Engineer: The target is a BEN domain-containing protein from Araneus ventricosus, and the binder is a nanobody, numbered sequentially rather than by an antibody scheme.

Target: MKYRDLKKKYKLSKKNKEKVETENPDLVKIGQHLHIDKHRLALCRVTDFSKYTCDLMDVVFGRENLATSVLRGIKGTSKKVLDPNYVSDIQGHVACKFNVNVSLVRATMRNKLNSASKAVKCEKMQ

Starting design: DVQLQASGGGSVQAGGSLRLSCVASQNIFSGSVMGWYRQVPGSQRERVALIVDGAEDYAGSVEGRFTISRDNAKNSIYLQMNNLKPEDSAVYYCRAEYDEDYWGQGTQVTVSS

Here is the predicted structure of the unmutated complex.
Amino acid sequence: MKYRDLKKKYKLSKKNKEKVETENPDLVKIGQHLHIDKHRLALCRVTDFSKYTCDLMDVVFGRENLATSVLRGIKGTSKKVLDPNYVSDIQGHVACKFNVNVSLVRATMRNKLNSASKAVKCEKMQ
Amino acid sequence: DVQLQASGGGSVQAGGSLRLSCVASQNIFSGSVMGWYRQVPGSQRERVALIVDGAEDYAGSVEGRFTISRDNAKNSIYLQMNNLKPEDSAVYYCRAEYDEDYWGQGTQVTVSS
């Protein structure tokens, strides 16, 4: 492989990396780890922190994951724990955006998960 | 159909106290974000105090003077307002959020200097 061919291959690889970063201008970074579609983020209700938190959780995790997951696996539950990095990013973002205590955001996230689990339970009526 | 009924407003001199109450027609407080908002004519409603489970949050202008509390057995939340100032004069609305937004009818608070 000639030097000129290797240089061309290297330059193309670098261009592809820059193109990938450029071709995804629709992503918004939230906190240190989350990248969210800006159009879906724009559809989240911003009238209050609780609606925004719930809509953002639907965007980040999806309704199915929320129905089967918890914030902490403190007890020996078999339920999946939400990614703690994403949970932390959501909490910090919402608390800052709405100027509310992180504790309110955390409690709202827990209640959202409880409501999602209740919806699945209601399909199996007693 | 959830209904919220706010009461306890009135007229008071600056430095005085009032206690607002909000009663829900159903047991919706577990898992709900409850709170008090206030509005002066021509302005948007502003957040005063929020409570969800044991977590509380206050607007900076009322912190240290107002206390939100909850009594799940009575389906009620309260706002204890101490050291009232003329700028606290407004219609106060309680709010519950669970699946939908529920607002009380409001109660007028008037603080004279």

How does it sit?

Analyst: Every structure and change in binding here is computed, not measured. In CDR2, Leu50, Val52 and Ala55 gather around target Leu104, Asp57 and the Glu56 backbone hydrogen-bond to target Asn101, and Asp53 pairs with target Arg110. CDR1's Val33 rests on target Phe49, and framework Arg47 binds the backbone of target Phe98 and Asn99. CDR3's Arg95, Glu97 and Asp101 face target Asp48 and Lys51 with a mix of attraction and repulsion. Each trial mutates the parent, the best design so far.

Engineer: Tighter or looser binding after D57F with R95V?

Analyst: Much looser, by prediction, with no reliable pose. Phenylalanine cannot make CDR2 Asp57's hydrogen bonds to target Asn101, and valine cannot keep CDR3 Arg95's salt bridge to target Asp48. Either loss could be responsible.

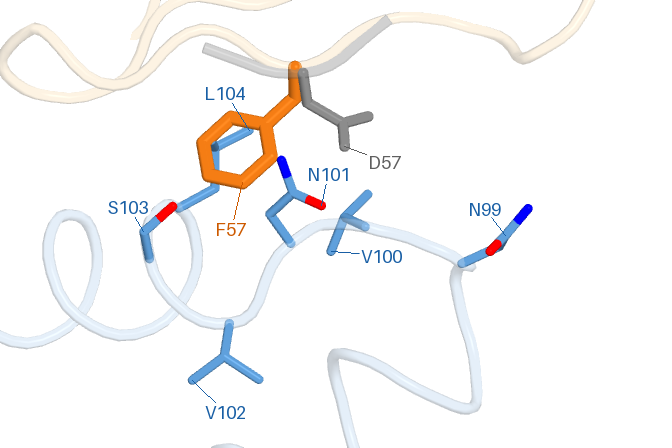
D57F laid onto the parent's pose near target Val100, Asn101 and Leu104, with the old side chain gray, the new orange and target residues blue. In every panel, a dashed line is a polar contact in that particular model; the discussion ignores those that don't recur across predictions.

Engineer: Does D57L alone make the binder stick better?

Analyst: No, predicted binding is far worse, again without a dependable pose. Leucine could in principle pack against target Val100 and Leu104 as aspartate does, but it has no polar group for Asn101. Hydrophobic contact alone seems insufficient here.

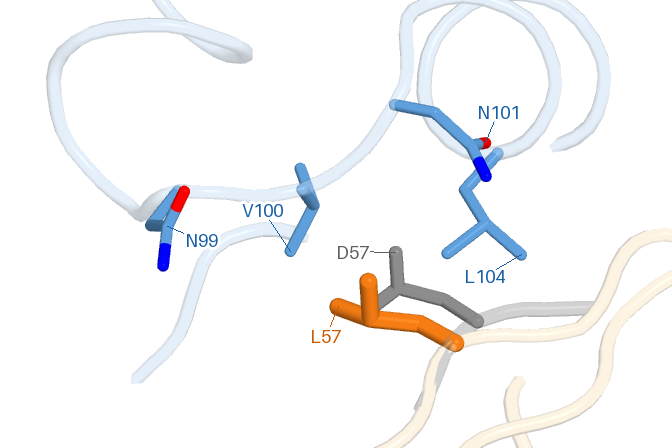
D57L beside target Val100, Asn101 and Leu104.

Engineer: Would an E97F variant beat the parent?

Analyst: Most likely, yes: it is predicted to bind better and becomes the parent. CDR3's Glu97 bonds to target Ser50 and Lys51 but sits near the like-charged Asp48. Phenylalanine instead packs against target Ser50 and Cys54, and the pose shifts, bringing binder Tyr98 against target Asn111 and binder Arg47 against target Val100. Added packing and relief from repulsion plausibly outweigh the lost salt bridge.

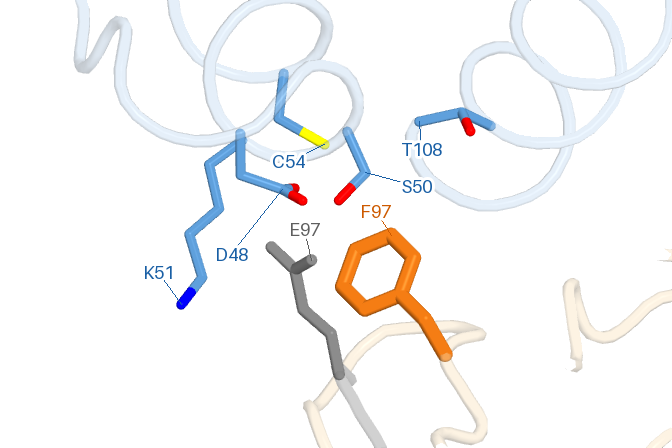
E97F among target Asp48, Ser50, Lys51 and Cys54.

Engineer: Could M34P with Y98G weaken the interaction?

Analyst: Yes, the prediction is far weaker, and no convincing pose emerges. CDR1's Met34 has no steady target contact, but proline could distort the backbone beside it. Glycine removes the CDR3 Tyr98 side chain that touches target Asn111 and hydrogen-bonds to Asn114. This trial cannot separate the two effects.

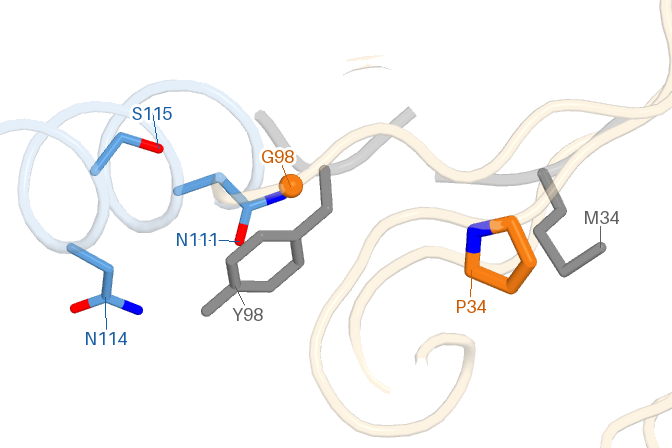
Y98G and M34P, with target Asn111, Asn114 and Ser115.

Engineer: Is E100G enhancing, neutral or detrimental?

Analyst: Enhancing, as modelled, so it is carried forward. CDR3's Glu100 has no steady partner, whereas glycine hydrogen-bonds through its backbone to target Lys51. The pose shifts again: binder Val33 gains contact with target Phe49 while binder Leu50 loses it. Glycine's flexibility may let the loop approach the target helix.

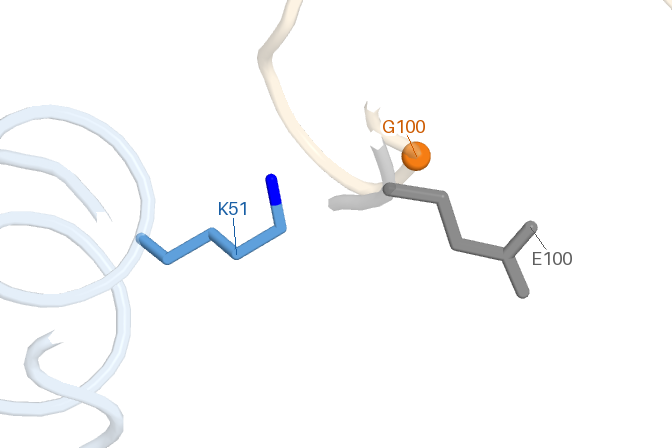
E100G beside target Lys51, with the old binder laid onto the new pose.

Engineer: Tighter or looser after V52L?

Analyst: Far looser in the prediction. CDR2's Val52 nestles against target Leu104 and Ala107, while the longer leucine leaves Leu104 for Ala107 and Thr108. Binder Glu56 loses its backbone bond to target Asn101, and binder Asp99 its salt bridge to target Arg45. The extra length probably displaces the loop.

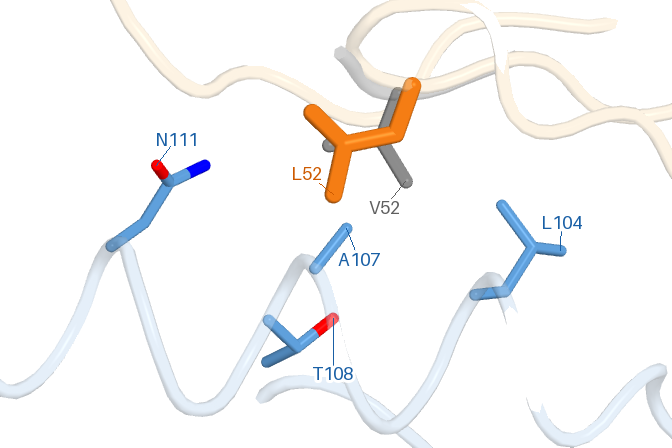
V52L with target Leu104, Ala107 and Thr108.

Engineer: Does V52L together with G54D improve on the parent?

Analyst: No, computed binding is much worse. Leu52 makes the same move toward target Thr108, and the same bonds disappear. CDR2 position 54 has no lasting target contact as either glycine or aspartate, so it offers no evident compensation.

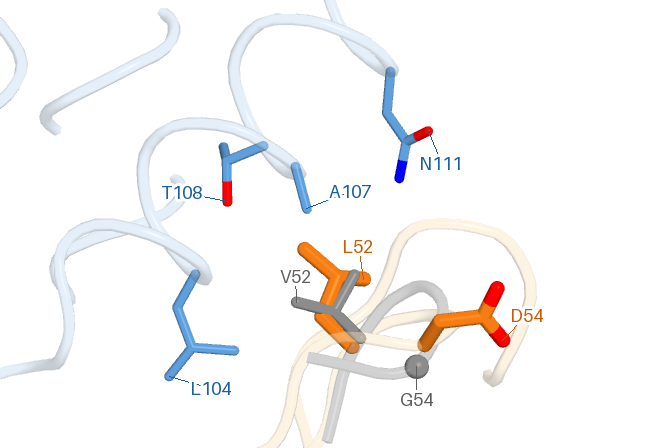
V52L and G54D, with target Leu104, Ala107 and Thr108.

Engineer: If F97Y were built, would it outdo the parent?

Analyst: Probably not; it is predicted to fall far short, with no trustworthy pose. In this parent, Phe97 lies against target Asp48, Phe49 and Ser50. Tyrosine adds only a hydroxyl, which may lack room or a bonding partner there.

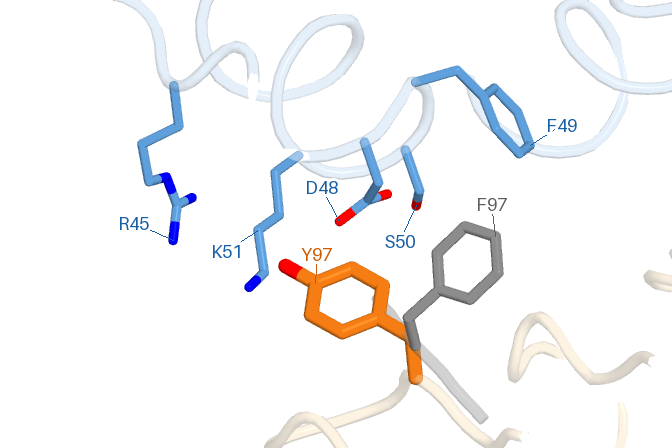
F97Y near target Asp48, Phe49 and Ser50.

Engineer: Could F97S loosen the complex?

Analyst: Yes, the modelled loss is large. Serine hydrogen-bonds to target Asp48 and Lys51 but gives up the ring's packing, and neighbouring binder Tyr98 loses its contact with target Cys54. Small polar contacts apparently cannot replace that nonpolar surface.

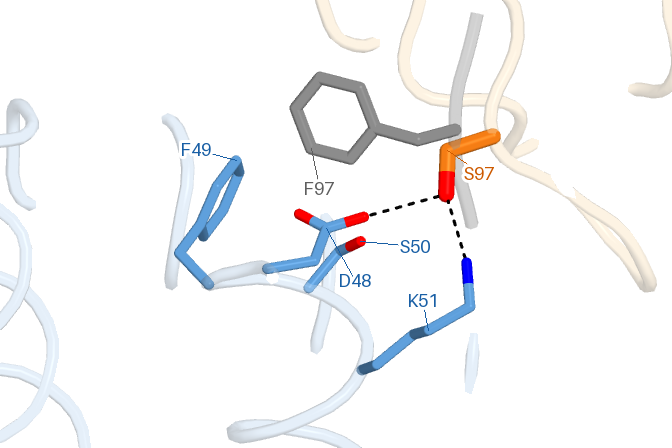
F97S with target Asp48, Phe49, Ser50 and Lys51.

Engineer: How would you classify V33F?

Analyst: Strongly detrimental, by prediction, with the pose left uncertain. CDR1's Val33 already touches target Phe49. Two aromatic rings can pair well, but this space may only accommodate something compact.

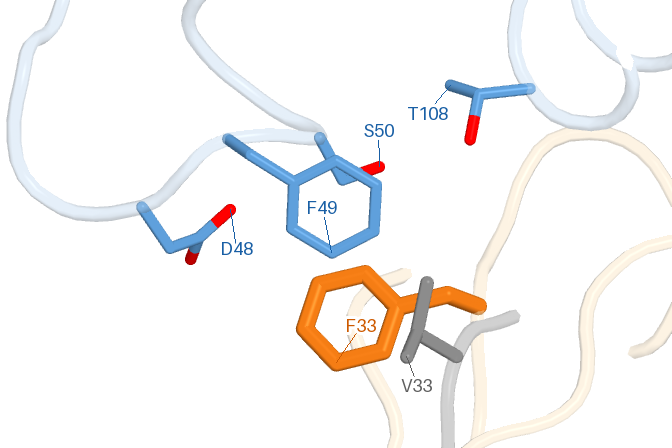
V33F near target Asp48, Phe49 and Ser50.

Engineer: Tighter or looser with D57Q?

Analyst: Predicted to be much looser. Glutamine keeps aspartate's bond to the target Asn101 backbone and even adds contacts with target Asn99 and Val100. However, the Glu56 backbone bond to target Asn101 and the Asp99 bridge to target Arg45 both go. Aspartate's shorter reach or its charge may matter more than extra contacts.

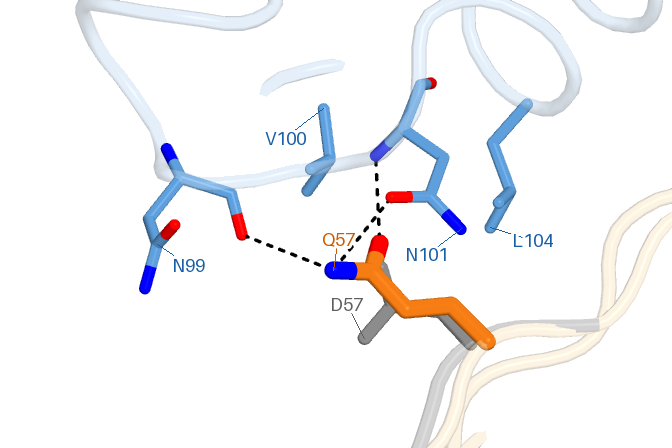
D57Q beside target Asn99, Val100, Asn101 and Leu104.

Engineer: Does D57N with F97W give a better grip?

Analyst: No, the expected grip is far worse, and no pose is credible. Asparagine keeps Asp57's size but removes its charge beside target Asn101. Tryptophan puts a bigger ring where Phe97 meets target Asp48, Phe49 and Ser50. Neither is tested alone, so the cause stays open.

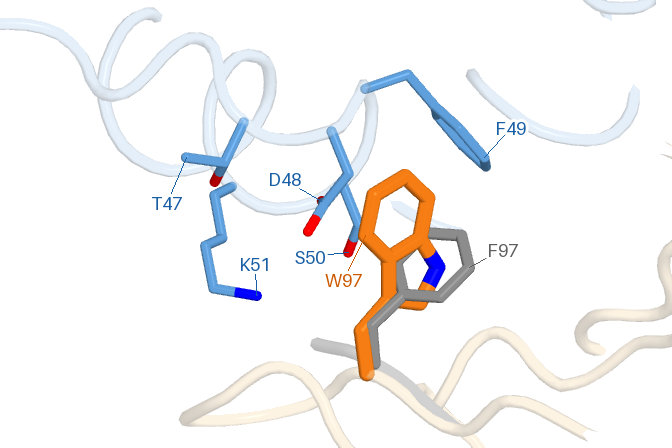
F97W laid onto the parent's pose near target Asp48, Phe49 and Ser50.

Engineer: Would E56T with Y98G beat the parent?

Analyst: Most likely, yes: predicted binding improves, and both mutations are kept. CDR2 position 56 retains its backbone bond to target Asn101, and CDR3 position 98 its backbone bond to target Lys51. Tyrosine's packing on target Cys54 goes, as do binder Asp53's bond to target Asn111 and binder Asp99's to target Arg45. The contacts don't explain the gain, and neither mutation can take sole credit. Tolerance of Gly98 here casts suspicion on the earlier M34P, although that parent was different.

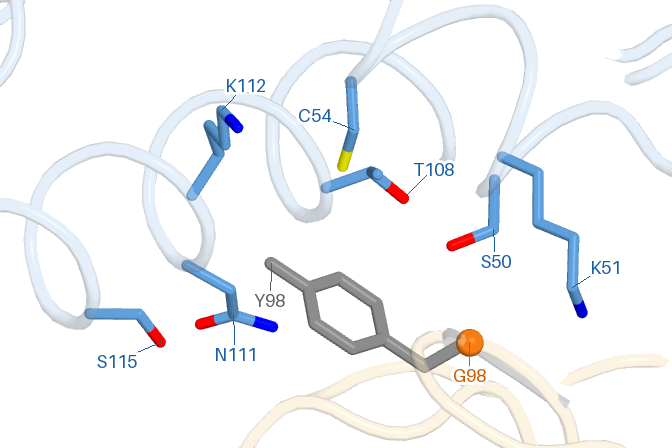
Y98G with target Ser50, Lys51 and Cys54.

Engineer: Could L50D weaken the interaction?

Analyst: Yes, it is predicted to weaken it. CDR2's Leu50 presses on target Leu104, while aspartate only grazes Leu104 and Phe49. Binder Arg47 and Thr56 also lose their bonds to target Phe98 and Asn101, respectively. A charged group is probably a poor match for this oily patch.

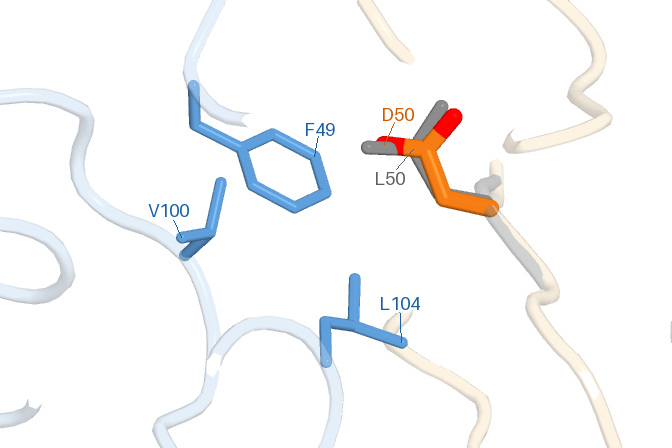
L50D among target Phe49, Val100 and Leu104.

Engineer: Enhancing, neutral or detrimental for V33Y with V52E?

Analyst: Severely detrimental, as computed, with no settled pose. Tyrosine adds bulk where Val33 meets target Phe49, and glutamate adds length and charge where Val52 meets target Leu104 and Ala107. Both positions have already resisted larger residues, so either could account for it.

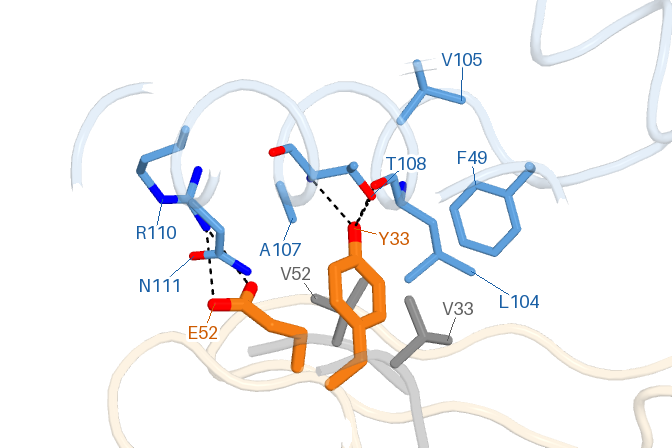
V33Y and V52E near target Phe49, Leu104 and Ala107.

Engineer: Tighter or looser after A55G with F97Y?

Analyst: Much looser, the prediction says, and the placement is unreliable. Glycine removes the methyl that CDR2's Ala55 sets against target Ser103 and Leu104. F97Y alone already unsettled an earlier parent, so this tells us little about Ala55.

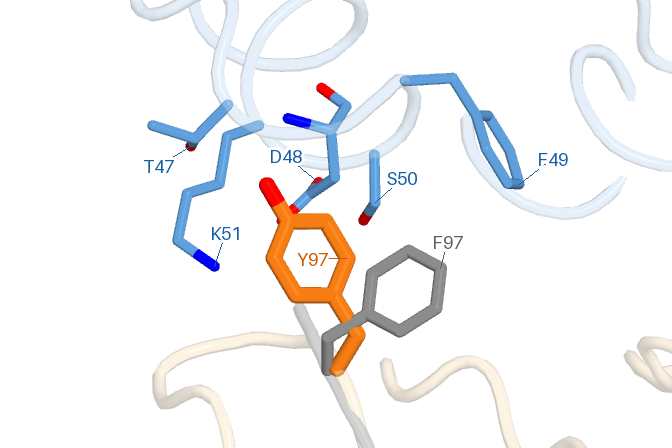
F97Y laid onto the parent's pose beside target Asp48, Phe49 and Ser50.

Engineer: Does D57L with G98D help the binder hold on?

Analyst: No, modelled binding drops sharply. Leu57 keeps contact with target Leu104 but loses Val100 and the bond to Asn101. Asp98 has no steady contact, forfeiting glycine's backbone bond to target Lys51. Given the earlier D57L result, the share due to G98D is unclear.

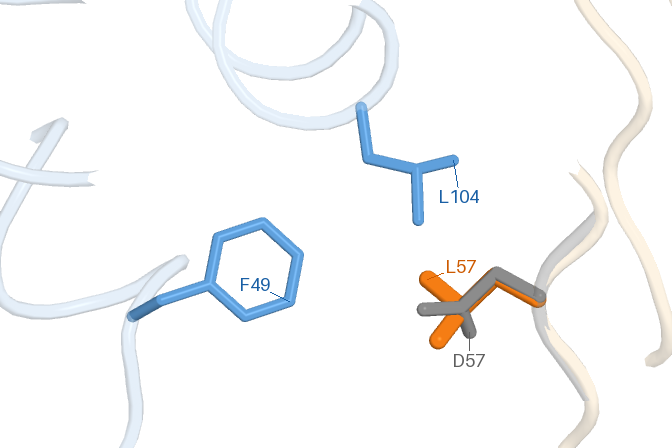
D57L with target Phe49 and Leu104, the old binder laid onto the new pose.

Engineer: Would an F97I variant come out ahead?

Analyst: Probably not; it is predicted to fall short. Isoleucine still touches target Asp48 but no longer packs on Phe49 or Ser50, and binder Gly100 loses its bond to target Lys51. Being hydrophobic seems insufficient without the flat ring's reach.

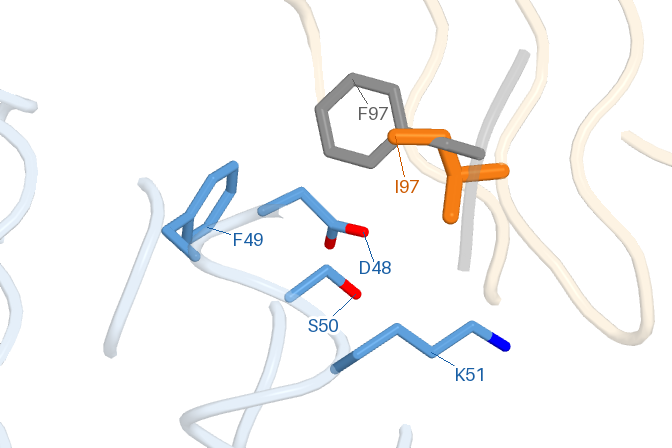
F97I with target Asp48, Phe49, Ser50 and Lys51.

Engineer: Could V52T weaken binding?

Analyst: Yes, and by a wide predicted margin. Threonine has valine's shape, with a hydroxyl replacing a methyl. It keeps target Leu104 but loses Ala107, and binder Arg47 lets go of the target Phe98 backbone. Taken with V52L, this suggests the site needs both compactness and nonpolar character.

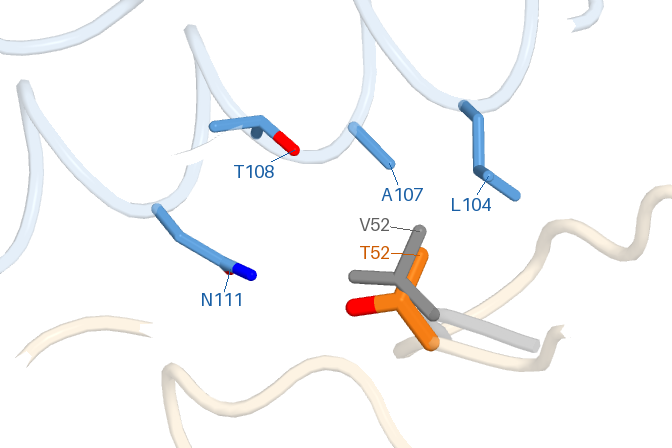
V52T beside target Leu104, Ala107 and Thr108.

Engineer: Which design is best overall?

Analyst: The one carrying E56T, E97F, Y98G and E100G. It is predicted to bind far better than the start, with a confidently modelled interface.

Final design: DVQLQASGGGSVQAGGSLRLSCVASQNIFSGSVMGWYRQVPGSQRERVALIVDGATDYAGSVEGRFTISRDNAKNSIYLQMNNLKPEDSAVYYCRAFGDGDYWGQGTQVTVSS

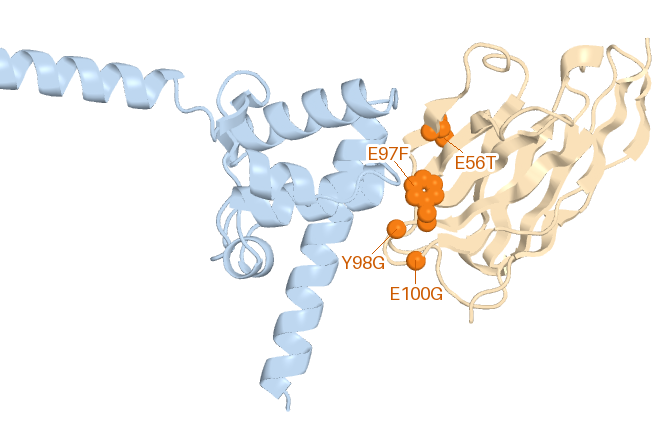
The whole final complex, with the target pale blue, the binder pale orange and side chains that differ from the start as orange spheres.

Engineer: What does this target want from a binder?

Analyst: The predictions favor closely fitted nonpolar side chains on its helices: binder Val33 against target Phe49, and binder Leu50 and Val52 around target Leu104, with Ala55 alongside. At binder position 97 they favor phenylalanine, covering target Asp48, Phe49 and Ser50; smaller, branched or hydroxyl-bearing substitutes all fare worse.

The target's loop from Phe98 to Asn101 takes hydrogen bonds from binder Arg47, the Thr56 backbone and Asp57, where no tested replacement matches aspartate. Target Lys51 is held by the backbones of binder Gly98 and Gly100, though only E100G shows its benefit in isolation.

The predictions argue against aromatic bulk at binder position 33, charge at 50, extra length or polarity at 52, and trading away Asp57 or Phe97, even for a residue that makes new hydrogen bonds.